# Reshaping an Antibody Fv against CDAN1-Interacting Nuclease 1

Our target is CDAN1-interacting nuclease 1, from Euryarchaeota archaeon.

Target sequence: MLCDYFEGEGVRFRRQEELLAEQQKEHGRPISTPDLLMIDLVEINGVPISWIDAKHFYGANLSFPRKKTKKQVGRYVDEWGTGAVVYRHGFCAGLKVGGALLLDSSPLDLSKLIQD

Starting antibody Fv, heavy and light chains: VH: DVQLQESGPSLVKPSQTLSLTCSVTGDSITSGSWSWIRKFPGNRLEYMGYVNISGNTYYNPSLKSRISITRDTSKNQYYLDLNSVTTEDTATYYCANLRRGYWGQGTLVTVSA VL: DIVLTQSPATLSVTPGNSVSLSCRASQSVSSSLHWYQQKSHESPRLLIKYTSFRASGIPSRFRGRGRGTRFRLSINSVETEDFGMYFCQQSFDQIDTFGGGTKLEIK

Predicted starting complex, target first:
Amino acid sequence: MLCDYFEGEGVRFRRQEELLAEQQKEHGRPISTPDLLMIDLVEINGVPISWIDAKHFYGANLSFPRKKTKKQVGRYVDEWGTGAVVYRHGFCAGLKVGGALLLDSSPLDLSKLIQD
Amino acid sequence: DVQLQESGPSLVKPSQTLSLTCSVTGDSITSGSWSWIRKFPGNRLEYMGYVNISGNTYYNPSLKSRISITRDTSKNQYYLDLNSVTTEDTATYYCANLRRGYWGQGTLVTVSA
Amino acid sequence: DIVLTQSPATLSVTPGNSVSLSCRASQSVSSSLHWYQQKSHESPRLLIKYTSFRASGIPSRFRGRGRGTRFRLSINSVETEDFGMYFCQQSFDQIDTFGGGTKLEIK
Repeated sequence: MLCDYFEGEGVRFRRQEELLAEQQKEHGRPISTPDLLMIDLVEINGVPISWIDAKHFYGANLSFPRKKTKKQVGRYVDEWGTGAVVYRHGFCAGLKVGGALLLDSSPLDLSKLIQD
Repeated sequence: DVQLQESGPSLVKPSQTLSLTCSVTGDSITSGSWSWIRKFPGNRLEYMGYVNISGNTYYNPSLKSRISITRDTSKNQYYLDLNSVTTEDTATYYCANLRRGYWGQGTLVTVSA
Repeated sequence: DIVLTQSPATLSVTPGNSVSLSCRASQSVSSSLHWYQQKSHESPRLLIKYTSFRASGIPSRFRGRGRGTRFRLSINSVETEDFGMYFCQQSFDQIDTFGGGTKLEIK
């Protein structure tokens, strides 16, 4: 669904399965594998986004889920910069994850910068 | 500028071991994965195998246990050994870093009695 | 083993016209499909990586598209320097494979 959406918008990206396969070949293990890695320069709601990771659980502002997400996002930000976390079931008011735009399933304000 | 250069014999007799060296300049051999590819007469390309960033090696099953790829990080070189060659191993051999798009110029190796 | 089948084997074109080259994989390679050009007595030259991303210095007349098992390379307004062999290559599997090639020649 997320890949279908960006594909339909004409955005070029690499998928997690591809990143996993490549990192397994290069390093013998996965290192940093968001669900999507943008090839095109893309802004979502006015924020430049290099990667997207989808969560199929509610974005609760609880210590353990927040710490796990923060650590994962930290690796992605270090590798590729600012990204987005999509909570398909929404997230609580006040949840923050540094370096990531938090999204739910609402329509996106998308813009695309062509790299060609 | 990254450059790759193959070196080794241009003629090898059947049943011998074909040994080639790839010298890499402009980049560290430990910063990527490095491959051997060959082009047969008739323009067919065959991926032979590679050594990854960690020094682990992976080979095309079609070459069975005849192939060995090694590297020497102090010389910034990696090597191909292909055992028990036949005339069917006659090809142009390339060293390459495919992710970066780097190729050597290629070296023709003829296997002939 | 992932087999890449390229078609047509030979494509004759008058300079200025556009062409489309096909590469089909025997199983999904996701987006890990790359295109190379090779002219006589030269090493392969990377044109397109990851289906649609042009390598550095490659003219915009080269465009790639596809996903999974079906891929195409388009060359808009073919120039005389474009004639030669074109290969697809997959990097999704542990061991890469190449297609059999398409020869692009002057009509």

Everything said here about structure or binding comes from computed predictions, not from measurements. Each chain is numbered straight through from its own first residue.

## Heavy-chain I53A with light-chain S91I

We begin with two changes. Heavy-chain I53, in CDR-H2, pairs backbone to backbone with target E26 and rests its side chain there. Light-chain S91, in CDR-L3, uses its backbone to hydrogen-bond target K25.

Introduced into this binder, the pair is predicted to be a large setback for binding. The parent stays as it was.

The model can't place this mutant reliably, so there are no new contacts to read. Isoleucine is much bulkier than serine and may crowd the spot facing K25, but we can't separate its effect from that of A53.

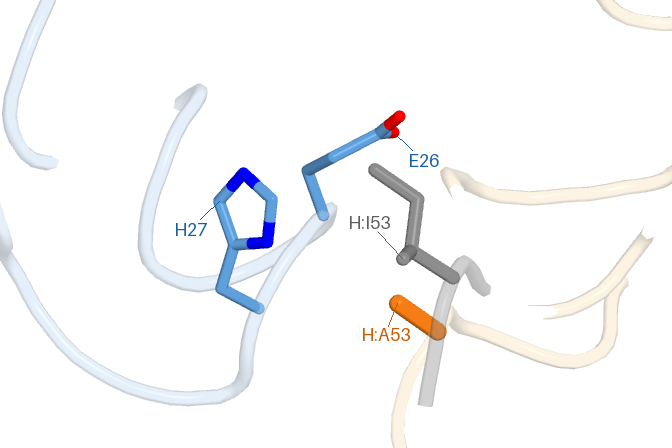
Close-up of heavy-chain I53A beside target E26 and H27, with the old side chain in gray, the new one in orange and the target's residues in blue. The close-ups each come from a single predicted structure, whose polar contacts are dashed; a bond that most other predictions lack is treated as absent in the text.

## Heavy-chain Y50R with heavy-chain R99K

Now two heavy-chain changes. Y50, in CDR-H2, lies against target K25. R99, in CDR-H3, reaches target E22 and E26, touching both and forming salt bridges with both.

With these installed, the mutant is predicted to prove an inferior binder, by a plain margin. The parent is unchanged.

R50 still touches K25, but now brings a positive charge up to another one. K99 keeps its contact and salt bridge with E22 and loses those with E26. Heavy-chain S54 gains a hydrogen bond to the backbone of target H27, which evidently doesn't compensate. Repulsion between R50 and K25 is a likely cost.

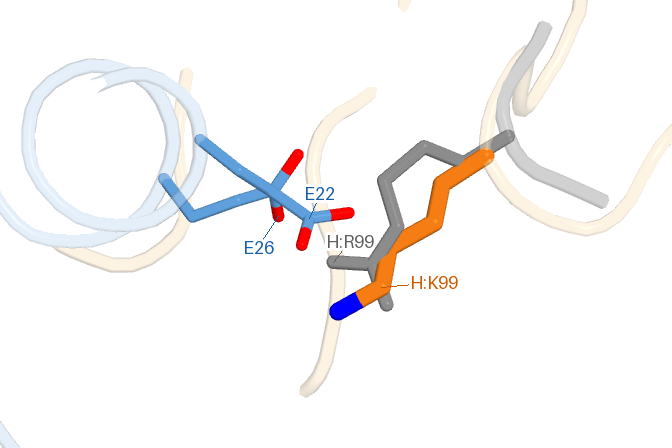
Close-up of heavy-chain R99K beside target E22 and E26.

## Heavy-chain N52D with light-chain S91E and D93Q

Heavy-chain N52, in CDR-H2, hydrogen-bonds the backbone of target K25 through its side chain and lies against target E26. Light-chain S91 and D93, both in CDR-L3, each hydrogen-bond K25 through their own backbones.

From what the model says, this trio likely diminishes binding, and by a lot. We keep the parent.

Again there is no trustworthy placement, so the contacts can't explain the loss. One reasonable inference is that D52 puts a negative charge near E26, which is also negative. The light-chain changes may share the blame.

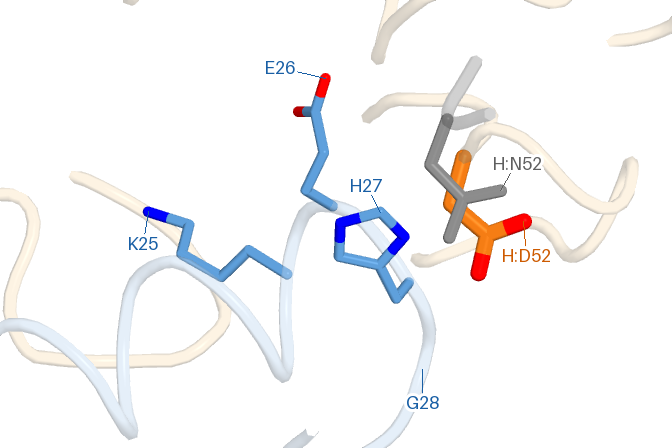
Close-up of heavy-chain N52D beside target K25, E26, H27 and G28.

## Heavy-chain I53S and N56Q with light-chain F53S

We return to heavy-chain I53, with its backbone pairing to target E26 and its greasy side chain against that same acid. Heavy-chain N56, also in CDR-H2, has no steady target contact. Light-chain F53, in CDR-L2, covers target I39.

Together, these changes appear to improve predicted binding to the target, by a plain margin. This mutant becomes the parent.

S53 keeps the backbone pairing, and its side chain adds hydrogen bonds to the backbone of E26 and to target H27. Q56 only grazes target G28, and light-chain S53 has just slight contact with target R12 and I39. Nearby, heavy-chain S33 and S54 gain hydrogen bonds to E26 and to the backbone of H27. A small polar residue probably suits this polar patch better than isoleucine, though the three changes arrive together.

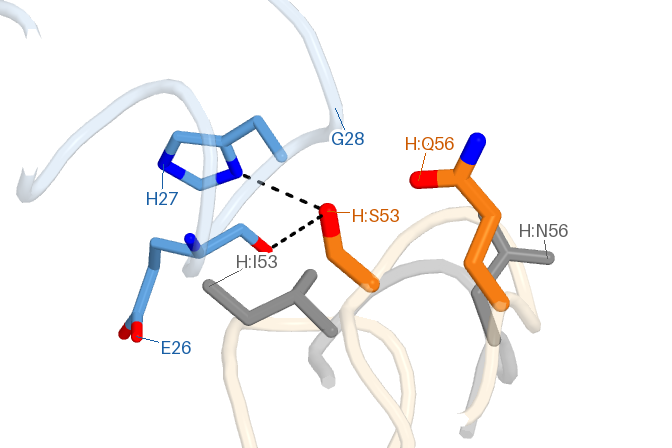
Close-up of heavy-chain I53S and N56Q beside target E26, H27 and G28.

## Heavy-chain S31V with light-chain S31D

Here we have two residues numbered 31. The heavy-chain serine, in CDR-H1, lightly meets target H27. The light-chain serine, in CDR-L1, hydrogen-bonds target E18 through both backbone and side chain.

For this mutant, predicted affinity relative to the parent falls, plainly but not drastically. The parent carries on.

Heavy-chain V31 holds no steady contact. Light-chain D31 wins a salt bridge with target R14 but sits against E18, acid beside acid. Light-chain R67 swaps its salt bridge with target E7 for one with E18, and heavy-chain S33 loses its backbone bond to E26. The likely trouble is the repulsion at E18.

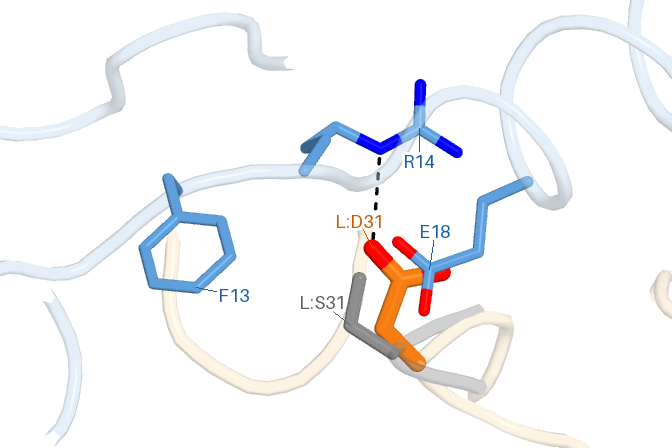
Close-up of light-chain S31D beside target F13, R14 and E18.

## Heavy-chain Q56N and R99M with light-chain S52N

Heavy-chain Q56 just grazes target G28. Heavy-chain R99 touches and salt-bridges target E22 and E26. Light-chain S52, in CDR-L2, hydrogen-bonds target R12 through its backbone.

Introduced into this binder, the trio is a plain setback for predicted binding. The parent stays.

N56 makes no steady contact. Light-chain N52 keeps the backbone bond and also leans on R12. M99 still touches E22, but has no charge to offer the two acids, and that is the likeliest loss. The three changes aren't tested apart.

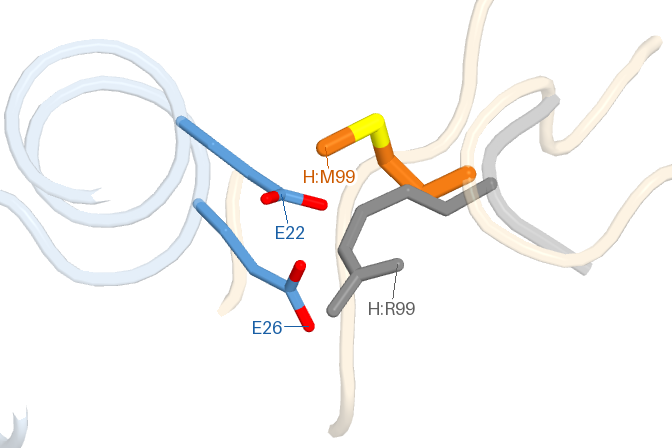
Close-up of heavy-chain R99M beside target E22 and E26.

## Heavy-chain R99Q with light-chain S31I

Heavy-chain R99 is again the residue bridging target E22 and E26. Light-chain S31 again holds target E18 with two hydrogen bonds.

With both changes installed, the mutant is expected to prove a far inferior binder. We don't carry it forward.

Q99 manages a hydrogen bond to E22 but no salt bridge. Light-chain I31 gives up both bonds to E18 and lies against target R14 instead. Both changes surrender charge or polarity beside acidic residues, a likely reason for the drop, although we can't apportion it.

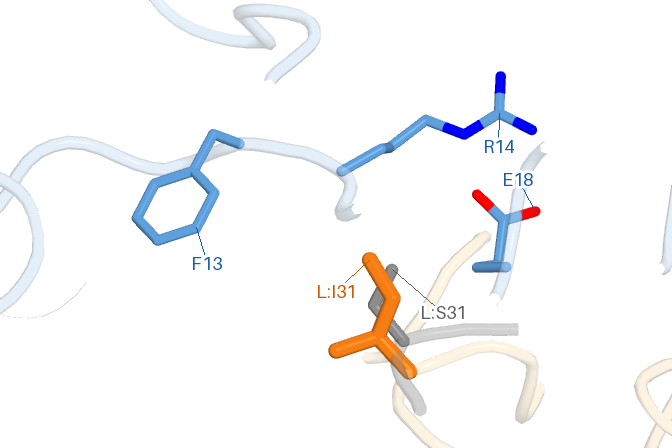
Close-up of light-chain S31I beside target F13, R14 and E18.

## Heavy-chain S33K with light-chain F92R

Heavy-chain S33, in CDR-H1, sits close against target E26 and hydrogen-bonds it through backbone and side chain. Light-chain F92, in CDR-L3, covers target E17, E18 and A21.

From what the model says, this pair likely diminishes binding, with a large drop. The parent holds.

No dependable arrangement emerges. Positive charges near acids sound attractive, so charge alone doesn't explain the result. Perhaps lysine is simply too large where serine fits snugly, but the loss of F92 could matter just as much.

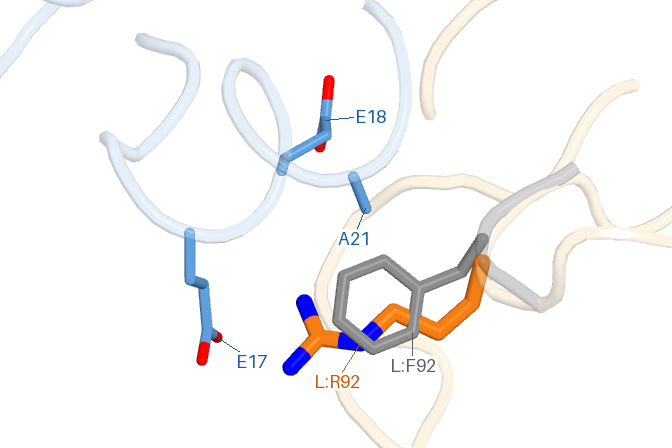
Close-up of light-chain F92R, laid onto the earlier design's pose, beside target E17, E18 and A21.

## Heavy-chain S33R with heavy-chain S53N

S33 is in play again, with its close contact and two hydrogen bonds to target E26. S53 pairs with E26 through its backbone, while its side chain bonds the E26 backbone and target H27.

The two changes appear to impair predicted binding to the target severely. The parent survives.

R33 touches E26 but loses both hydrogen bonds, and it crowds target K25 with a like charge. N53 keeps the backbone pairing and the H27 bond, but not the side-chain bond to the E26 backbone. Contacts from heavy-chain S54 and R99 and light-chain S31 thin out too. A large, positive side chain at 33 is a likely culprit, with N53 possibly contributing.

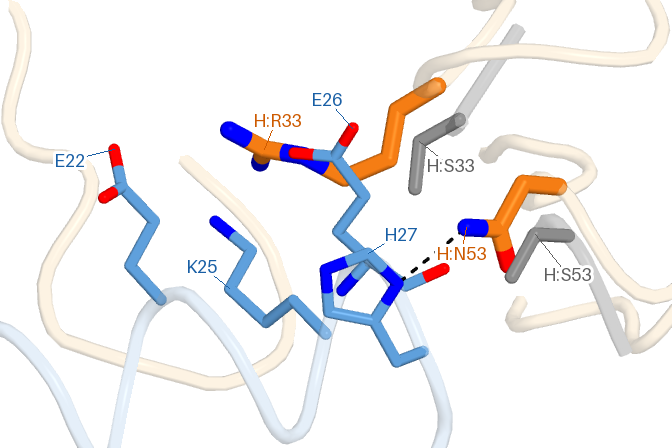
Close-up of heavy-chain S53N and S33R beside target E22, K25, E26 and H27.

## Light-chain S32F, D93S and D96Q

All three changes are in the light chain. S32, in CDR-L1, hydrogen-bonds target E18 through backbone and side chain and rests against it. In CDR-L3, D93 offers its backbone to target K25, and D96 forms a salt bridge with K25.

For this mutant, predicted affinity relative to the parent falls a long way. The parent remains.

The model finds no placement worth reading. Q96 is neutral, so it can't salt-bridge K25, which plausibly hurts. F32 is also far bulkier than serine, and nothing here separates the two.

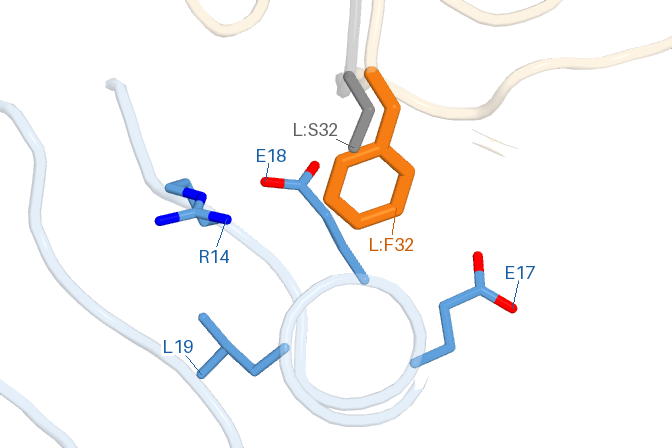
Close-up of light-chain S32F, laid onto the earlier design's pose, beside target R14, E17, E18 and L19.

## Heavy-chain N52E with light-chain S31K

Heavy-chain N52 still reaches the backbone of target K25 with its side chain and lies against target E26. Light-chain S31 still hydrogen-bonds target E18 twice.

Introduced into this binder, the pair is a large setback for predicted binding. We stay with the parent.

Once more, no reliable contacts appear. E52 would set acid near acid at E26, the same likely problem as D52, but K31 is changed alongside it.

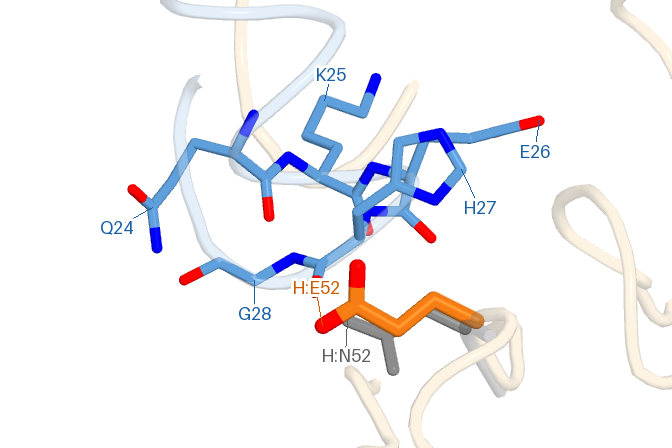
Close-up of heavy-chain N52E, laid onto the earlier design's pose, beside target Q24, K25, E26, H27 and G28.

## Light-chain S52F with light-chain D93G

Light-chain S52 hydrogen-bonds target R12 through its backbone, with little side chain to offer. D93 reaches target K25 through its backbone alone.

With both installed, the mutant is predicted to prove a superior binder, by a plain margin. It becomes the parent.

F52 spreads over R12 and target I39 in place of the backbone bond. G93 keeps its bond to K25. Heavy-chain S33 drops its side-chain bond to E26, a loss the design seems to absorb. The likely gain is the aromatic surface over I39, though the changes aren't separated.

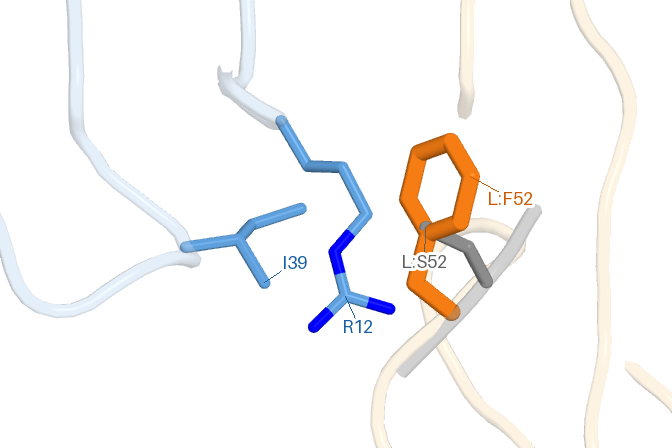
Close-up of light-chain S52F beside target R12 and I39.

## Heavy-chain T57I with heavy-chain R99K

Heavy-chain T57, in CDR-H2, has no steady target contact. R99 now touches target E22 and E26, with its salt bridge to E26 only.

From what the model says, this pair likely has no effect on binding. The parent stays.

I57 remains out of contact. K99 touches both acids, though without a clear salt bridge. Lysine keeps the positive charge here, which may be why the swap is tolerated.

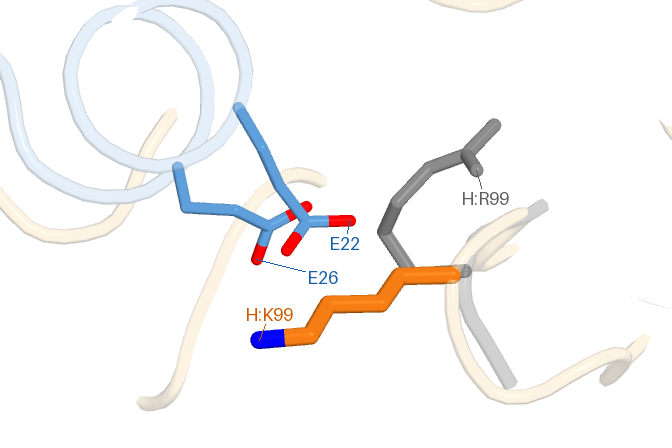
Close-up of heavy-chain R99K beside target E22 and E26.

## Light-chain S31G with light-chain D96E

Light-chain S31 holds target E18 by backbone and side chain. D96 salt-bridges target K25.

These changes appear to have no effect on predicted binding to the target. We keep the parent.

G31 retains the backbone bond and loses the side-chain one. E96 retains the salt bridge, so the negative charge facing K25 is preserved, which fits the level result.

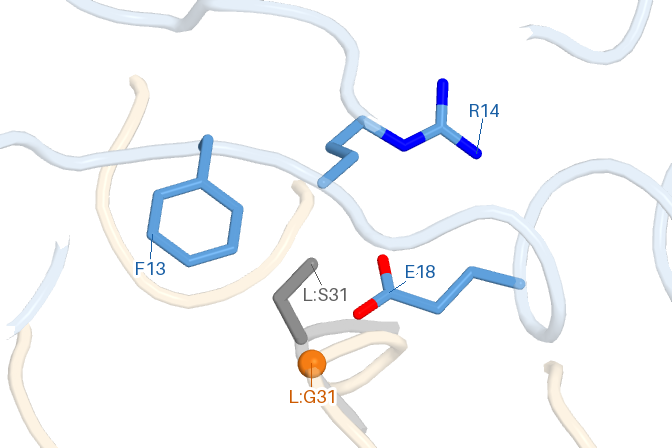
Close-up of light-chain S31G beside target F13, R14 and E18.

## Heavy-chain R99K with heavy-chain G101D

R99K returns, now with a different partner. R99 touches target E22 and E26 and salt-bridges E26. G101, also in CDR-H3, has no steady target contact.

For this mutant, predicted affinity relative to the parent rises, by a plain margin. It becomes the parent.

K99 now salt-bridges both acids while resting against E22. D101 touches nothing on the target steadily, so the contacts don't show how it might help. Since R99K came out level beside T57I, we can't credit lysine alone.

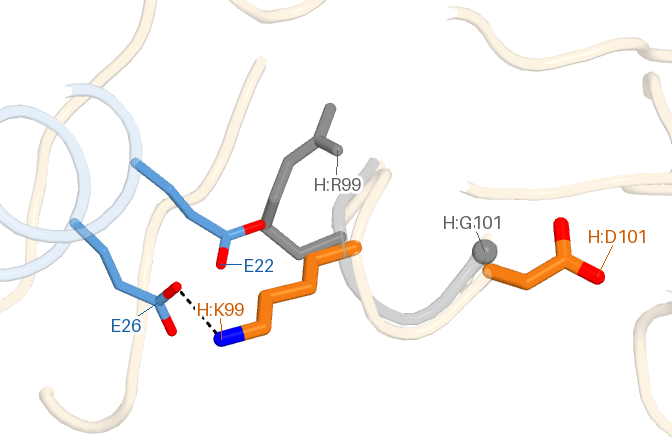
Close-up of heavy-chain R99K and G101D beside target E22 and E26.

## Light-chain Y50R, R54Y and S91T

In CDR-L2, Y50 lies against target R14 and E22 and hydrogen-bonds E22. R54 salt-bridges target D116 and also bonds its backbone. In CDR-L3, S91 gives its backbone to target K25.

Introduced into this binder, the trio is a large setback for predicted binding. The parent stands.

R50 gains a salt bridge with target E18 but crowds R14 with a like charge. Y54 has no steady contact, and T91 keeps the backbone bond. The likely problem is misplaced charge: one arginine arrives beside R14, while another leaves D116.

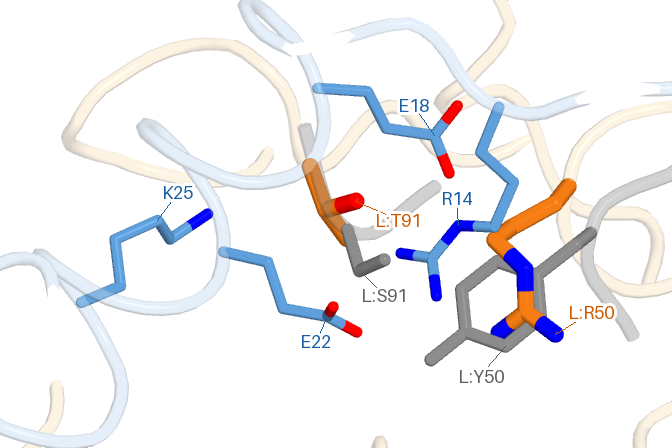
Close-up of light-chain Y50R and S91T beside target R14, E18, E22 and K25.

## The design we end with

The best design is the last parent, carrying heavy-chain I53S, N56Q, R99K and G101D, and light-chain S52F, F53S and D93G. It is predicted to bind far better than the start.

Final sequence, heavy and light chains: VH: DVQLQESGPSLVKPSQTLSLTCSVTGDSITSGSWSWIRKFPGNRLEYMGYVNSSGQTYYNPSLKSRISITRDTSKNQYYLDLNSVTTEDTATYYCANLKRDYWGQGTLVTVSA VL: DIVLTQSPATLSVTPGNSVSLSCRASQSVSSSLHWYQQKSHESPRLLIKYTFSRASGIPSRFRGRGRGTRFRLSINSVETEDFGMYFCQQSFGQIDTFGGGTKLEIK

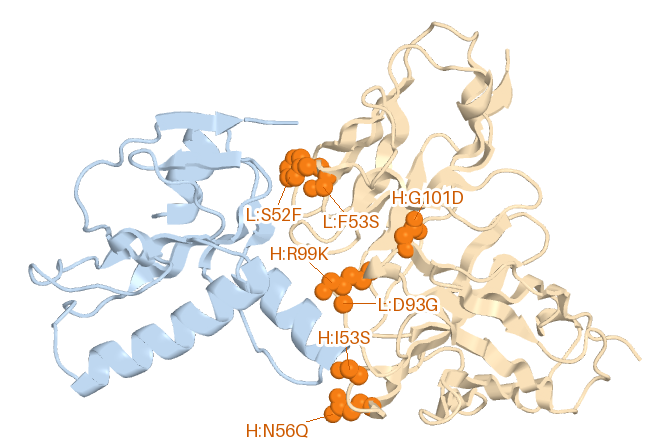
The whole final complex, with the target in pale blue, the binder in pale orange and the side chains that differ from the start as orange spheres.

## What this target wants from a binder

The predictions favor a binder that answers each charge on the target with its opposite. At heavy-chain 99, facing E22 and E26, they favor a positive side chain: lysine or arginine can serve, while methionine and glutamine both appear in losing combinations. At light-chain 96, facing K25, they favor an acid, either aspartate or glutamate. Light-chain R54 looks worth keeping for D116.

Around E26 and H27, they favor small polar residues: serine at heavy-chain 33 and 53, and asparagine at 52. Avoid acids at 52 and long positive side chains at 33. Heavy-chain Y50, beside K25, is a poor place for arginine.

On the light chain, an aromatic residue at 52 suits R12 and I39, and F92 appears useful over E17, E18 and A21. Keep Y50 near R14 and E22. At 31, serine or glycine can hold E18 through the backbone, while aspartate invites repulsion. At 93, glycine suffices, because the backbone makes the bond. Serine at 91 is the safest choice, since every replacement came in a losing combination.

Many of these changes were tested together, so treat the single-position lessons as leads to test one at a time.